# Two Helices Across an ABC Transporter ATPase: A Study in Interface Chemistry

## The surface and the starting contacts

The binder covers a patch of mixed character: greasy and aromatic side chains lie in the middle, with basic and acidic residues scattered around them. This patch belongs to the sugar ABC transporter ATP-binding protein from the TACK group of archaea, a type of subunit that uses ATP to power transport across a membrane. Every structure and every effect on binding described here is computed by a prediction model; none has been measured in a laboratory.

Target sequence: MFSMPEIYLKNVTKRYGKRTVVKNVNLRVKDKEFFSLLGPPGSGKSTILRLIAGLETPDEGEIYIDGRLVNDVPPIERDVAMMFETLALYPHMTVYENLAFPLRKLKLSEEEIRGRVRETAELLKIEHLLDRRPAQLSGGERQRVALGRALVKRSKILLLDEPLGHLDAKLRVYARVEIRKIQKRFEQTAVMATFATADAITIADRIALLHKGELLQVGEPKEFFDRPRKLFIAKYVSSLPLNVLECKLMREGDKLILSSGDFKIDVTKLGEKLSGMVGRKLILGLRPSAVDVLRTPPGLEALVETVEPMGSESILTLRVGNNMIFAKVPYLRTPRTGSKVWIKPLLEKLYIFDENEDLIYP

The binder is an 80-residue minibinder that meets this patch mainly through its helices 1 and 3.

Starting design: SRRRRNLRELSNEEAVEVLQQAISDFVFDGDEEDLEEVLEQFRDLIFDKDDPELREVFYEFVIFYGPDFAGDYFRWLRRR

A model of the two together, with the target as the first chain:
Amino acid sequence: MFSMPEIYLKNVTKRYGKRTVVKNVNLRVKDKEFFSLLGPPGSGKSTILRLIAGLETPDEGEIYIDGRLVNDVPPIERDVAMMFETLALYPHMTVYENLAFPLRKLKLSEEEIRGRVRETAELLKIEHLLDRRPAQLSGGERQRVALGRALVKRSKILLLDEPLGHLDAKLRVYARVEIRKIQKRFEQTAVMATFATADAITIADRIALLHKGELLQVGEPKEFFDRPRKLFIAKYVSSLPLNVLECKLMREGDKLILSSGDFKIDVTKLGEKLSGMVGRKLILGLRPSAVDVLRTPPGLEALVETVEPMGSESILTLRVGNNMIFAKVPYLRTPRTGSKVWIKPLLEKLYIFDENEDLIYP
Amino acid sequence: SRRRRNLRELSNEEAVEVLQQAISDFVFDGDEEDLEEVLEQFRDLIFDKDDPELREVFYEFVIFYGPDFAGDYFRWLRRR
Repeated sequence: MFSMPEIYLKNVTKRYGKRTVVKNVNLRVKDKEFFSLLGPPGSGKSTILRLIAGLETPDEGEIYIDGRLVNDVPPIERDVAMMFETLALYPHMTVYENLAFPLRKLKLSEEEIRGRVRETAELLKIEHLLDRRPAQLSGGERQRVALGRALVKRSKILLLDEPLGHLDAKLRVYARVEIRKIQKRFEQTAVMATFATADAITIADRIALLHKGELLQVGEPKEFFDRPRKLFIAKYVSSLPLNVLECKLMREGDKLILSSGDFKIDVTKLGEKLSGMVGRKLILGLRPSAVDVLRTPPGLEALVETVEPMGSESILTLRVGNNMIFAKVPYLRTPRTGSKVWIKPLLEKLYIFDENEDLIYP
Repeated sequence: SRRRRNLRELSNEEAVEVLQQAISDFVFDGDEEDLEEVLEQFRDLIFDKDDPELREVFYEFVIFYGPDFAGDYFRWLRRR
């Protein structure tokens, strides 16, 4: 009954001139939740963060924080902090001075400011850098200082705009863990904008995928792989290229066959969910991990055209007639290029979309 | 100050440096008058230069220091 979301956008629209950047968005972020806005550049993510912060005003709809309407509340009164994509570090200030910047408006003694800055620097493992200036820092160190500046005030709401965007793969792994630990320690409600699926699925409790100003799906990370509501979502969140085949569903005797040229799958076991769709054009989505690759029949015969080793696994490009299929196999089971294999799509893991690209299976 | 360059003619990088210096002088030295003069000149320019760093320096200042100092900027921003 009183389980109000900490942040609630109700029918929010934002326009810049004739361009509608946020289109009737409804979004709920729970208290102390780490929530991620996922989507390509230009999808409206940064605009949504600025709307929550009060840096932008919605043209339509309402924004609530802790059950309070905030449309006319200035940013300083919203108890928010924001880390911007450009980092915005002051180059003539030391790291200490950059971290202290948000605290100077508060009625704190210098000793109190020093304590908070030191604590924040310690959590981010940058306490040894306090007397340096941004030009003396690595990219990862600058990122941690910018994060620290957003954290030092201990705001209830933490807004992060591409906070990992300039880090190499190794540093991104460590930064994700640290951001999440600190957010939990300070019991903050966090909203992170990112275009990178790996960052969102690893750090967030829930994700909203945005595209062209529209919120396409909201849920826990697993839901985006189990039941992507649109083909676009399935393609966007796939770490390897999603196999996408235009198919027809046909009845052949007692069997239901999903067919794209020589690529044919017996989907009879799925019949209950597909029974009304015989004769229709459908779209099959098949993750490379959902293709079982066998060295002997039975299965759909395929030719191994390329092999790309990727550590503990290999990515295969397989030819089935005129169709090219990507499959992922454990490194120790990698077939030789040019050999014949037999493939079996895993029925419980395939996606079937209708001609409007809406999910119909699972 | 009349010794400052015409802010409209600055490069984006120079504009960021001017704004950051004025903000830091206010925060650490209390130079409110200079910051007010700089913000007056930047009022429309922040969005005209179409530079994300310039906007984000200003946005961060607004988040932490609010409308008490930025004059009527919050009201102006809402009217856009």

In the starting model, binder helix 1 runs along target residues Tyr90, His92, Met93, Glu97 and Phe101. Binder helix 3 covers Leu55, Pro75, Val80, Ala81, Phe84 and Thr86, and its far end reaches Phe101 and Lys105. Charged pairs sit at the margins: binder Glu60 with target Arg149, and binder Arg78 with target Asp72. This is the first working design, and each trial changes the best design so far.

## Helix 3 between Leu55 and Phe101

Trial 1 makes the substitutions V62L + Y65E, both on helix 3. The pair is predicted to destabilize the complex severely, so the working design stays as it is. Val62 rests on target Leu55 and Pro75, while Tyr65 lies on Phe101 and Lys105 and hydrogen-bonds to the backbone of Phe101. The model finds no trustworthy placement for the variant, so its new contacts cannot be read. A likely factor is that Glu65 puts a charge where an aromatic ring had covered Phe101, though V62L is not tested separately.

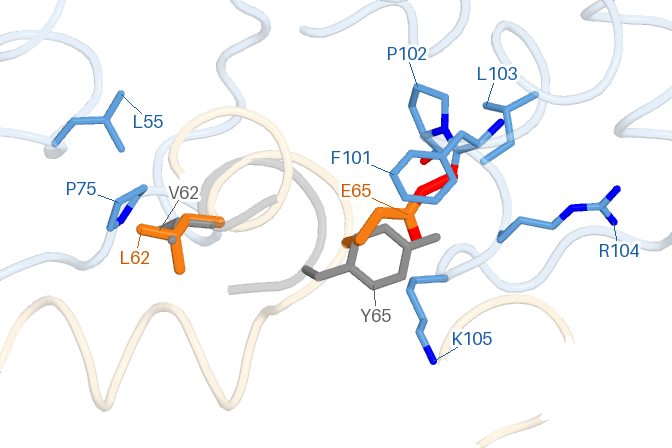
Y65E and V62L beside target Leu55, Pro75, Phe101 and Lys105, with old side chains in gray, new ones in orange and the target in blue. Only one of the repeated predictions is pictured each time, with dashes for its possible hydrogen bonds; the discussion ignores those that don't recur across predictions.

## Helix 1 from Tyr90 to Arg104

Trial 2 combines Q21E + V27S on helix 1. The variant is expected to be a weaker binder, and neither change is kept. Gln21 only grazes target His92, and Glu21 has no lasting contact at all. Val27 sits against Phe101 and Arg104, whereas Ser27 makes only slight contact with Met93 and Phe101. Small gains elsewhere, such as binder Gln20 against target Pro91, do not offset the change. The smaller, polar serine probably offers too little nonpolar surface here, but the effect of Q21E is not separated.

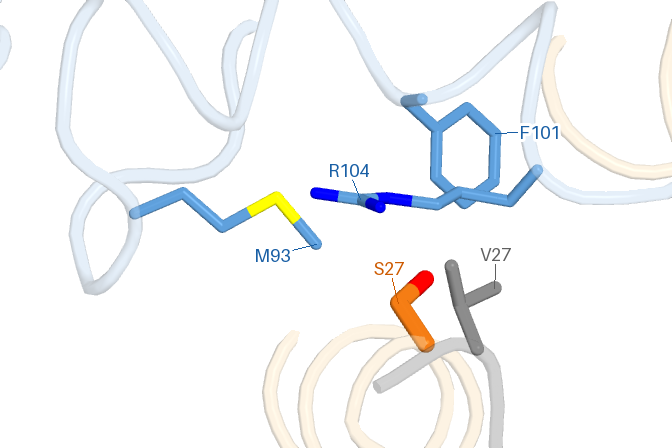
V27S near target Met93, Phe101 and Arg104.

Trial 3 makes Q21R + F28Y, again on helix 1. This variant is expected to be a stronger binder, and both substitutions enter the working design. Arg21 now lies against target His92, which Gln21 scarcely met. Tyr28 keeps the contacts of Phe28 with Met93 and Glu97, adds Arg104, and hydrogen-bonds to the backbone of Glu97. Tyrosine plausibly helps by keeping the aromatic ring while adding a polar group, but Arg21 may share the credit.

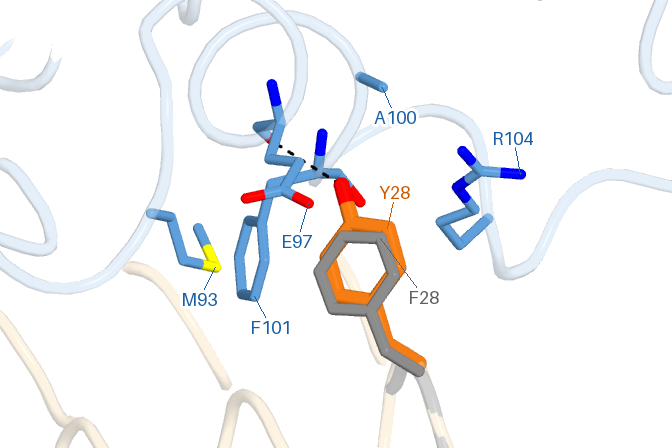
F28Y beside target Met93, Glu97, Phe101 and Arg104.

Trial 4 joins I23Q, on helix 1, with G66P, in the loop after helix 3. The double variant is predicted to destabilize the complex by a wide margin, and the working design is unchanged. Ile23 lies against target Tyr90 and Phe101. Gln23 stays on Tyr90 and gains a hydrogen bond to it, but loses Phe101. Pro66, like Gly66, makes only marginal contact, near Ile76 and Lys105. Binder Val62 also loses Leu55, and Phe64 loses Ala81. Polar glutamine may be a poor substitute for a greasy side chain at this spot, although the proline could account for some or all of the damage.

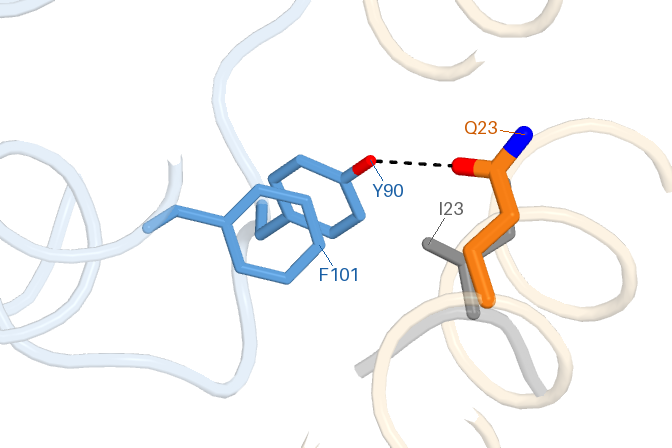
I23Q facing target Tyr90 and Phe101.

## Across both helices and the margins

Trial 5 tests Y59W on helix 3 with R78N on helix 4. The complex is predicted to be about as stable as before, so the working design carries on unaltered. Trp59 keeps the contacts of Tyr59 with target Arg50, Leu55 and Phe84 but gives up a hydrogen bond to Glu56. Asn78 exchanges the salt bridge with Asp72 for a hydrogen bond to Thr57. A large aromatic side chain seems to be what matters most at position 59.

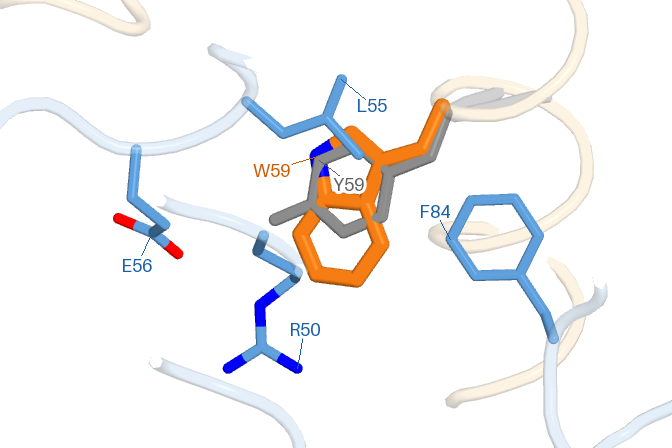
Y59W against target Arg50, Leu55, Glu56 and Phe84.

Trial 6 pairs R21H on helix 1 with V62R on helix 3. It is expected to be a far weaker binder, and neither substitution is adopted. In the working design, Arg21 covers target His92 and Val62 covers Leu55 and Pro75. No reliable pose emerges for the variant, so the fate of these contacts is unknown. One plausible cause is the charge that Arg62 brings to a nonpolar site.

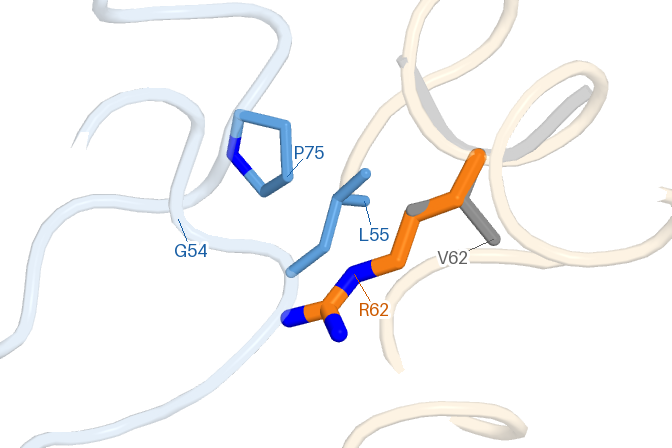
V62R at target Gly54, Leu55 and Pro75.

Trial 7 brings together Y28W on helix 1 and P67V in the loop after helix 3. Predicted stability is essentially unchanged, and the working design remains in place. Trp28 still covers target Met93, Glu97 and Arg104, though it loses the hydrogen bond to the backbone of Glu97. Pro67 has only a fleeting contact with Ile76, and Val67 has none that lasts. The broad aromatic surface at position 28 may therefore matter more than that one hydrogen bond.

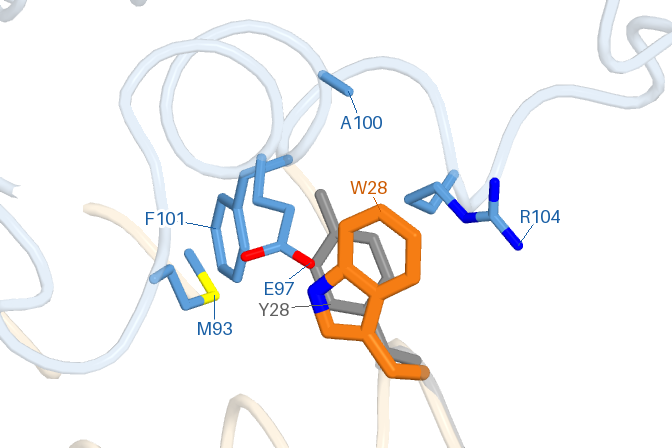
Y28W beside target Met93, Glu97, Phe101 and Arg104.

Trial 8 makes E53R + E56D, both on helix 3. The variant is expected to bind about as well as its parent, and the working design does not change. Arg53 rests on target Thr86 just as Glu53 does. Asp56 keeps Phe84 and Thr86, including a hydrogen bond to the Thr86 side chain, but loses the one to its backbone. Binder Arg55 also comes close to target Arg50, a pairing of like charges. The shorter acid at position 56 apparently preserves enough of the original polar contact.

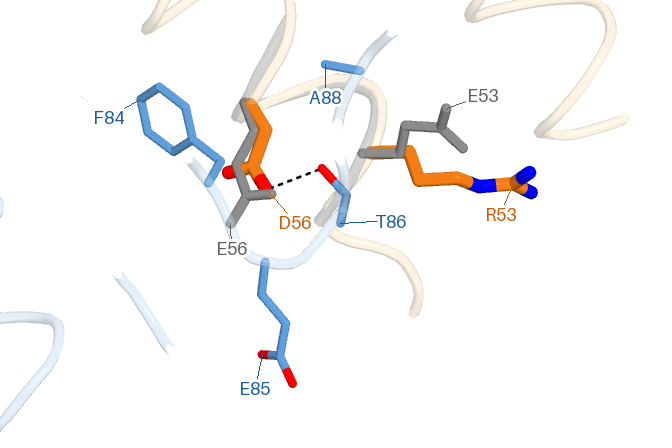
E56D and E53R around target Phe84, Glu85, Thr86 and Ala88.

## The Phe101 and Lys105 edge

Trial 9 combines R21H on helix 1 with Y65Q on helix 3. The pair is predicted to destabilize the complex, and the working design is retained. His21 still lies against target His92. At position 65 the loss is broader: Tyr65 covers Phe101, Arg104 and Lys105 and hydrogen-bonds to the backbones of Phe101 and Lys105, while Gln65 keeps only a contact with Lys105. Loss of the aromatic ring is a reasonable explanation, with some doubt because R21H is also present.

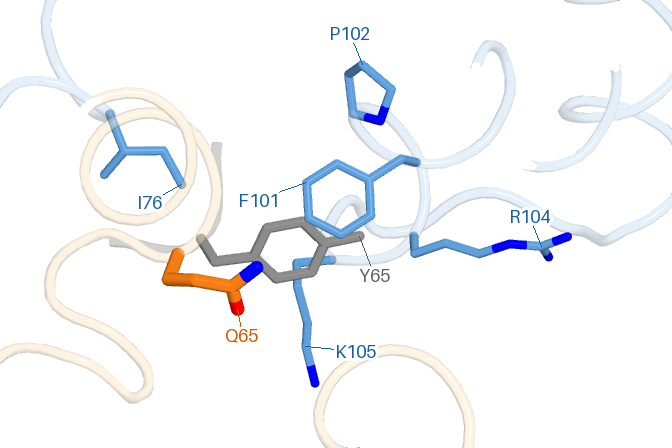
Y65Q near target Phe101, Arg104 and Lys105.

Trial 10 tests Y65F on helix 3 with F74Y on helix 4. The model expects little change in binding, and neither substitution is carried forward. Phe65 remains on target Phe101 and Lys105 but gives up the hydrogen bonds of Tyr65. Tyr74 gains a hydrogen bond to the backbone of Gly54 and a contact with Pro75, where Phe74 had touched the target only lightly. The ring at position 65 may do more than its hydroxyl, unless the gains at position 74 hide a cost.

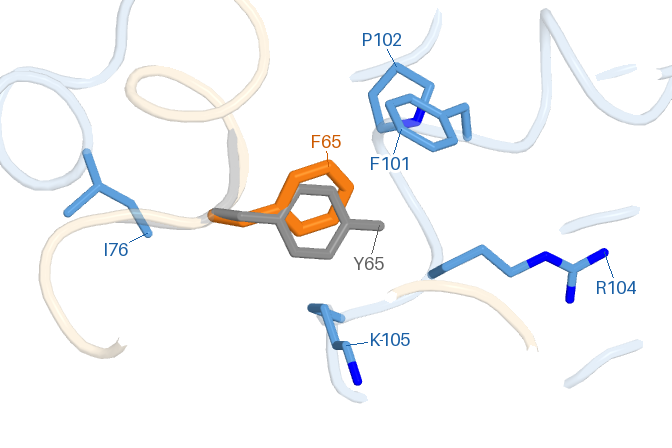
Y65F beside target Phe101, Arg104 and Lys105.

## From Ala81 to Lys105

Trial 11 makes E56Y + Y59E, both on helix 3. This variant is expected to be a weaker binder, leaving the working design as it was. Tyr56 still covers target Phe84 and Thr86 but loses both hydrogen bonds to Thr86. Glu59 forms a salt bridge with Arg50 and keeps Leu55 and Phe84. That new charge pair evidently does not make up for the combined loss of the acid at 56 and the ring at 59, and the trial cannot divide the cost between them.

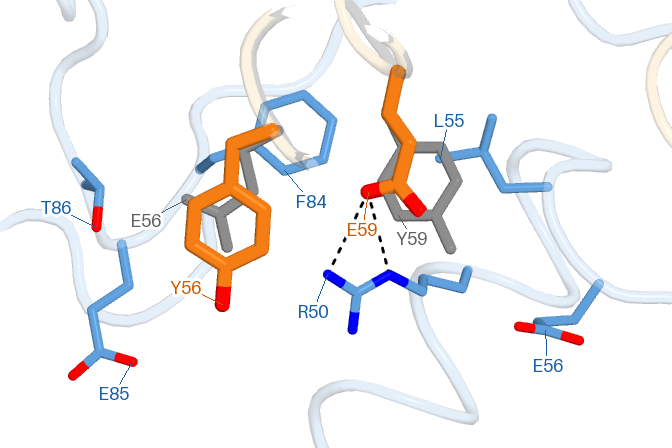
E56Y and Y59E around target Arg50, Leu55, Phe84 and Thr86.

Trial 12 joins S24L on helix 1 with G66R in the loop after helix 3. It is predicted to destabilize the complex drastically, and both changes are dropped. Ser24 lies against target Tyr90 and His92 and hydrogen-bonds to His92. The variant has no dependable pose, so nothing can be said about its actual contacts. A leucine side chain cannot form that hydrogen bond, which may contribute, but Arg66 is an equally open suspect.

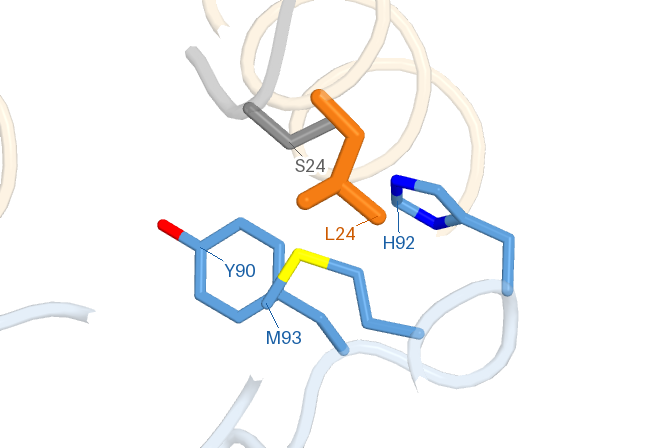
S24L near target Tyr90, His92 and Met93, with the variant laid onto the earlier design's pose.

Trial 13 places Y59V + Y65R on helix 3. The double variant is expected to be a much weaker binder, and the working design stands. Tyr59 covers target Arg50, Leu55 and Phe84, and Tyr65 covers Phe101, Arg104 and Lys105. Again the model settles on no credible pose. Both substitutions remove an aromatic ring from a contact site, which probably explains much of the loss without showing which one costs more.

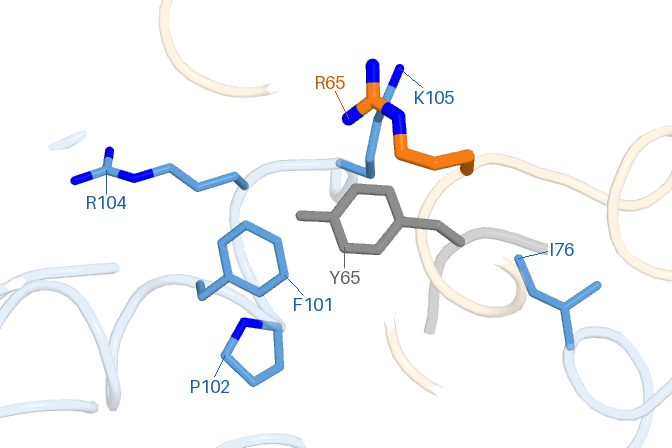
Y65R at target Phe101, Arg104 and Lys105.

Trial 14 pairs F64Y on helix 3 with P67M in the loop that follows. This variant is predicted to stabilize the complex, and both substitutions join the working design. Tyr64 keeps every contact of Phe64, with target Ala81, Phe101, Pro102 and Lys153, and adds a hydrogen bond to the backbone of Met82. Met67 has no lasting contact with the target. Nearby, binder Ile63 reaches Met82, and Tyr28 gives up Glu97 for a hydrogen bond to Arg104. The added polar group of Tyr64 is the most visible reason for the gain, though P67M is not tested alone.

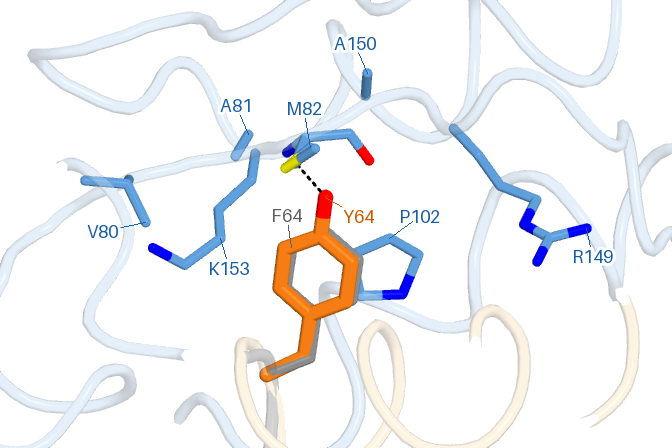
F64Y beside target Ala81, Met82, Pro102 and Lys153.

## The complete interface

The best design overall is the one from trial 14. It carries Q21R, F28Y, F64Y and P67M, and is expected to be a far stronger binder than the starting design.

Final design: SRRRRNLRELSNEEAVEVLQRAISDFVYDGDEEDLEEVLEQFRDLIFDKDDPELREVFYEFVIYYGMDFAGDYFRWLRRR

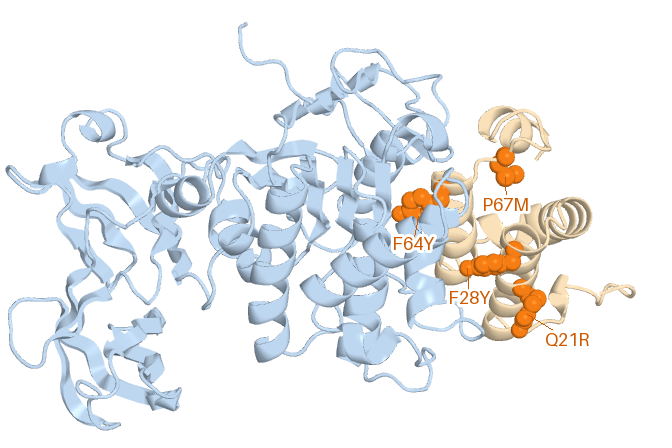
The whole final complex, with the target in pale blue, the binder in pale orange and the side chains that differ from the start as orange spheres.

## What this target wants from a binder

The predictions favor a binder that lays aromatic rings along the target's greasy patch and adds polar groups only where they keep those rings in place. At position 59, Tyr or Trp suits Arg50, Leu55 and Phe84. At 65, Tyr or Phe suits Phe101 and Lys105, whereas Glu, Gln and Arg all appear in weaker predicted variants. Position 28 accepts Tyr or Trp, and Tyr at 64 combines a ring with a hydrogen bond to the backbone of Met82.

Around these rings, the predictions favor keeping Ile23, Val27 and Val62 as compact nonpolar side chains, Ser24 beside His92, and an acid at 56 to hydrogen-bond with Thr86. Arg21 adds contact with His92. Position 53 and the margin at 78 look more tolerant.

The changes to avoid are charge at 62 or 65, loss of the ring at 59, and polar replacements at 23 or 27. Pro or Arg at 66 also calls for caution. Since every trial changes two residues at once, these lessons are strongest where several variants agree, as at 65, and more tentative where a position is tested only once, as at 23, 24, 27 and 64.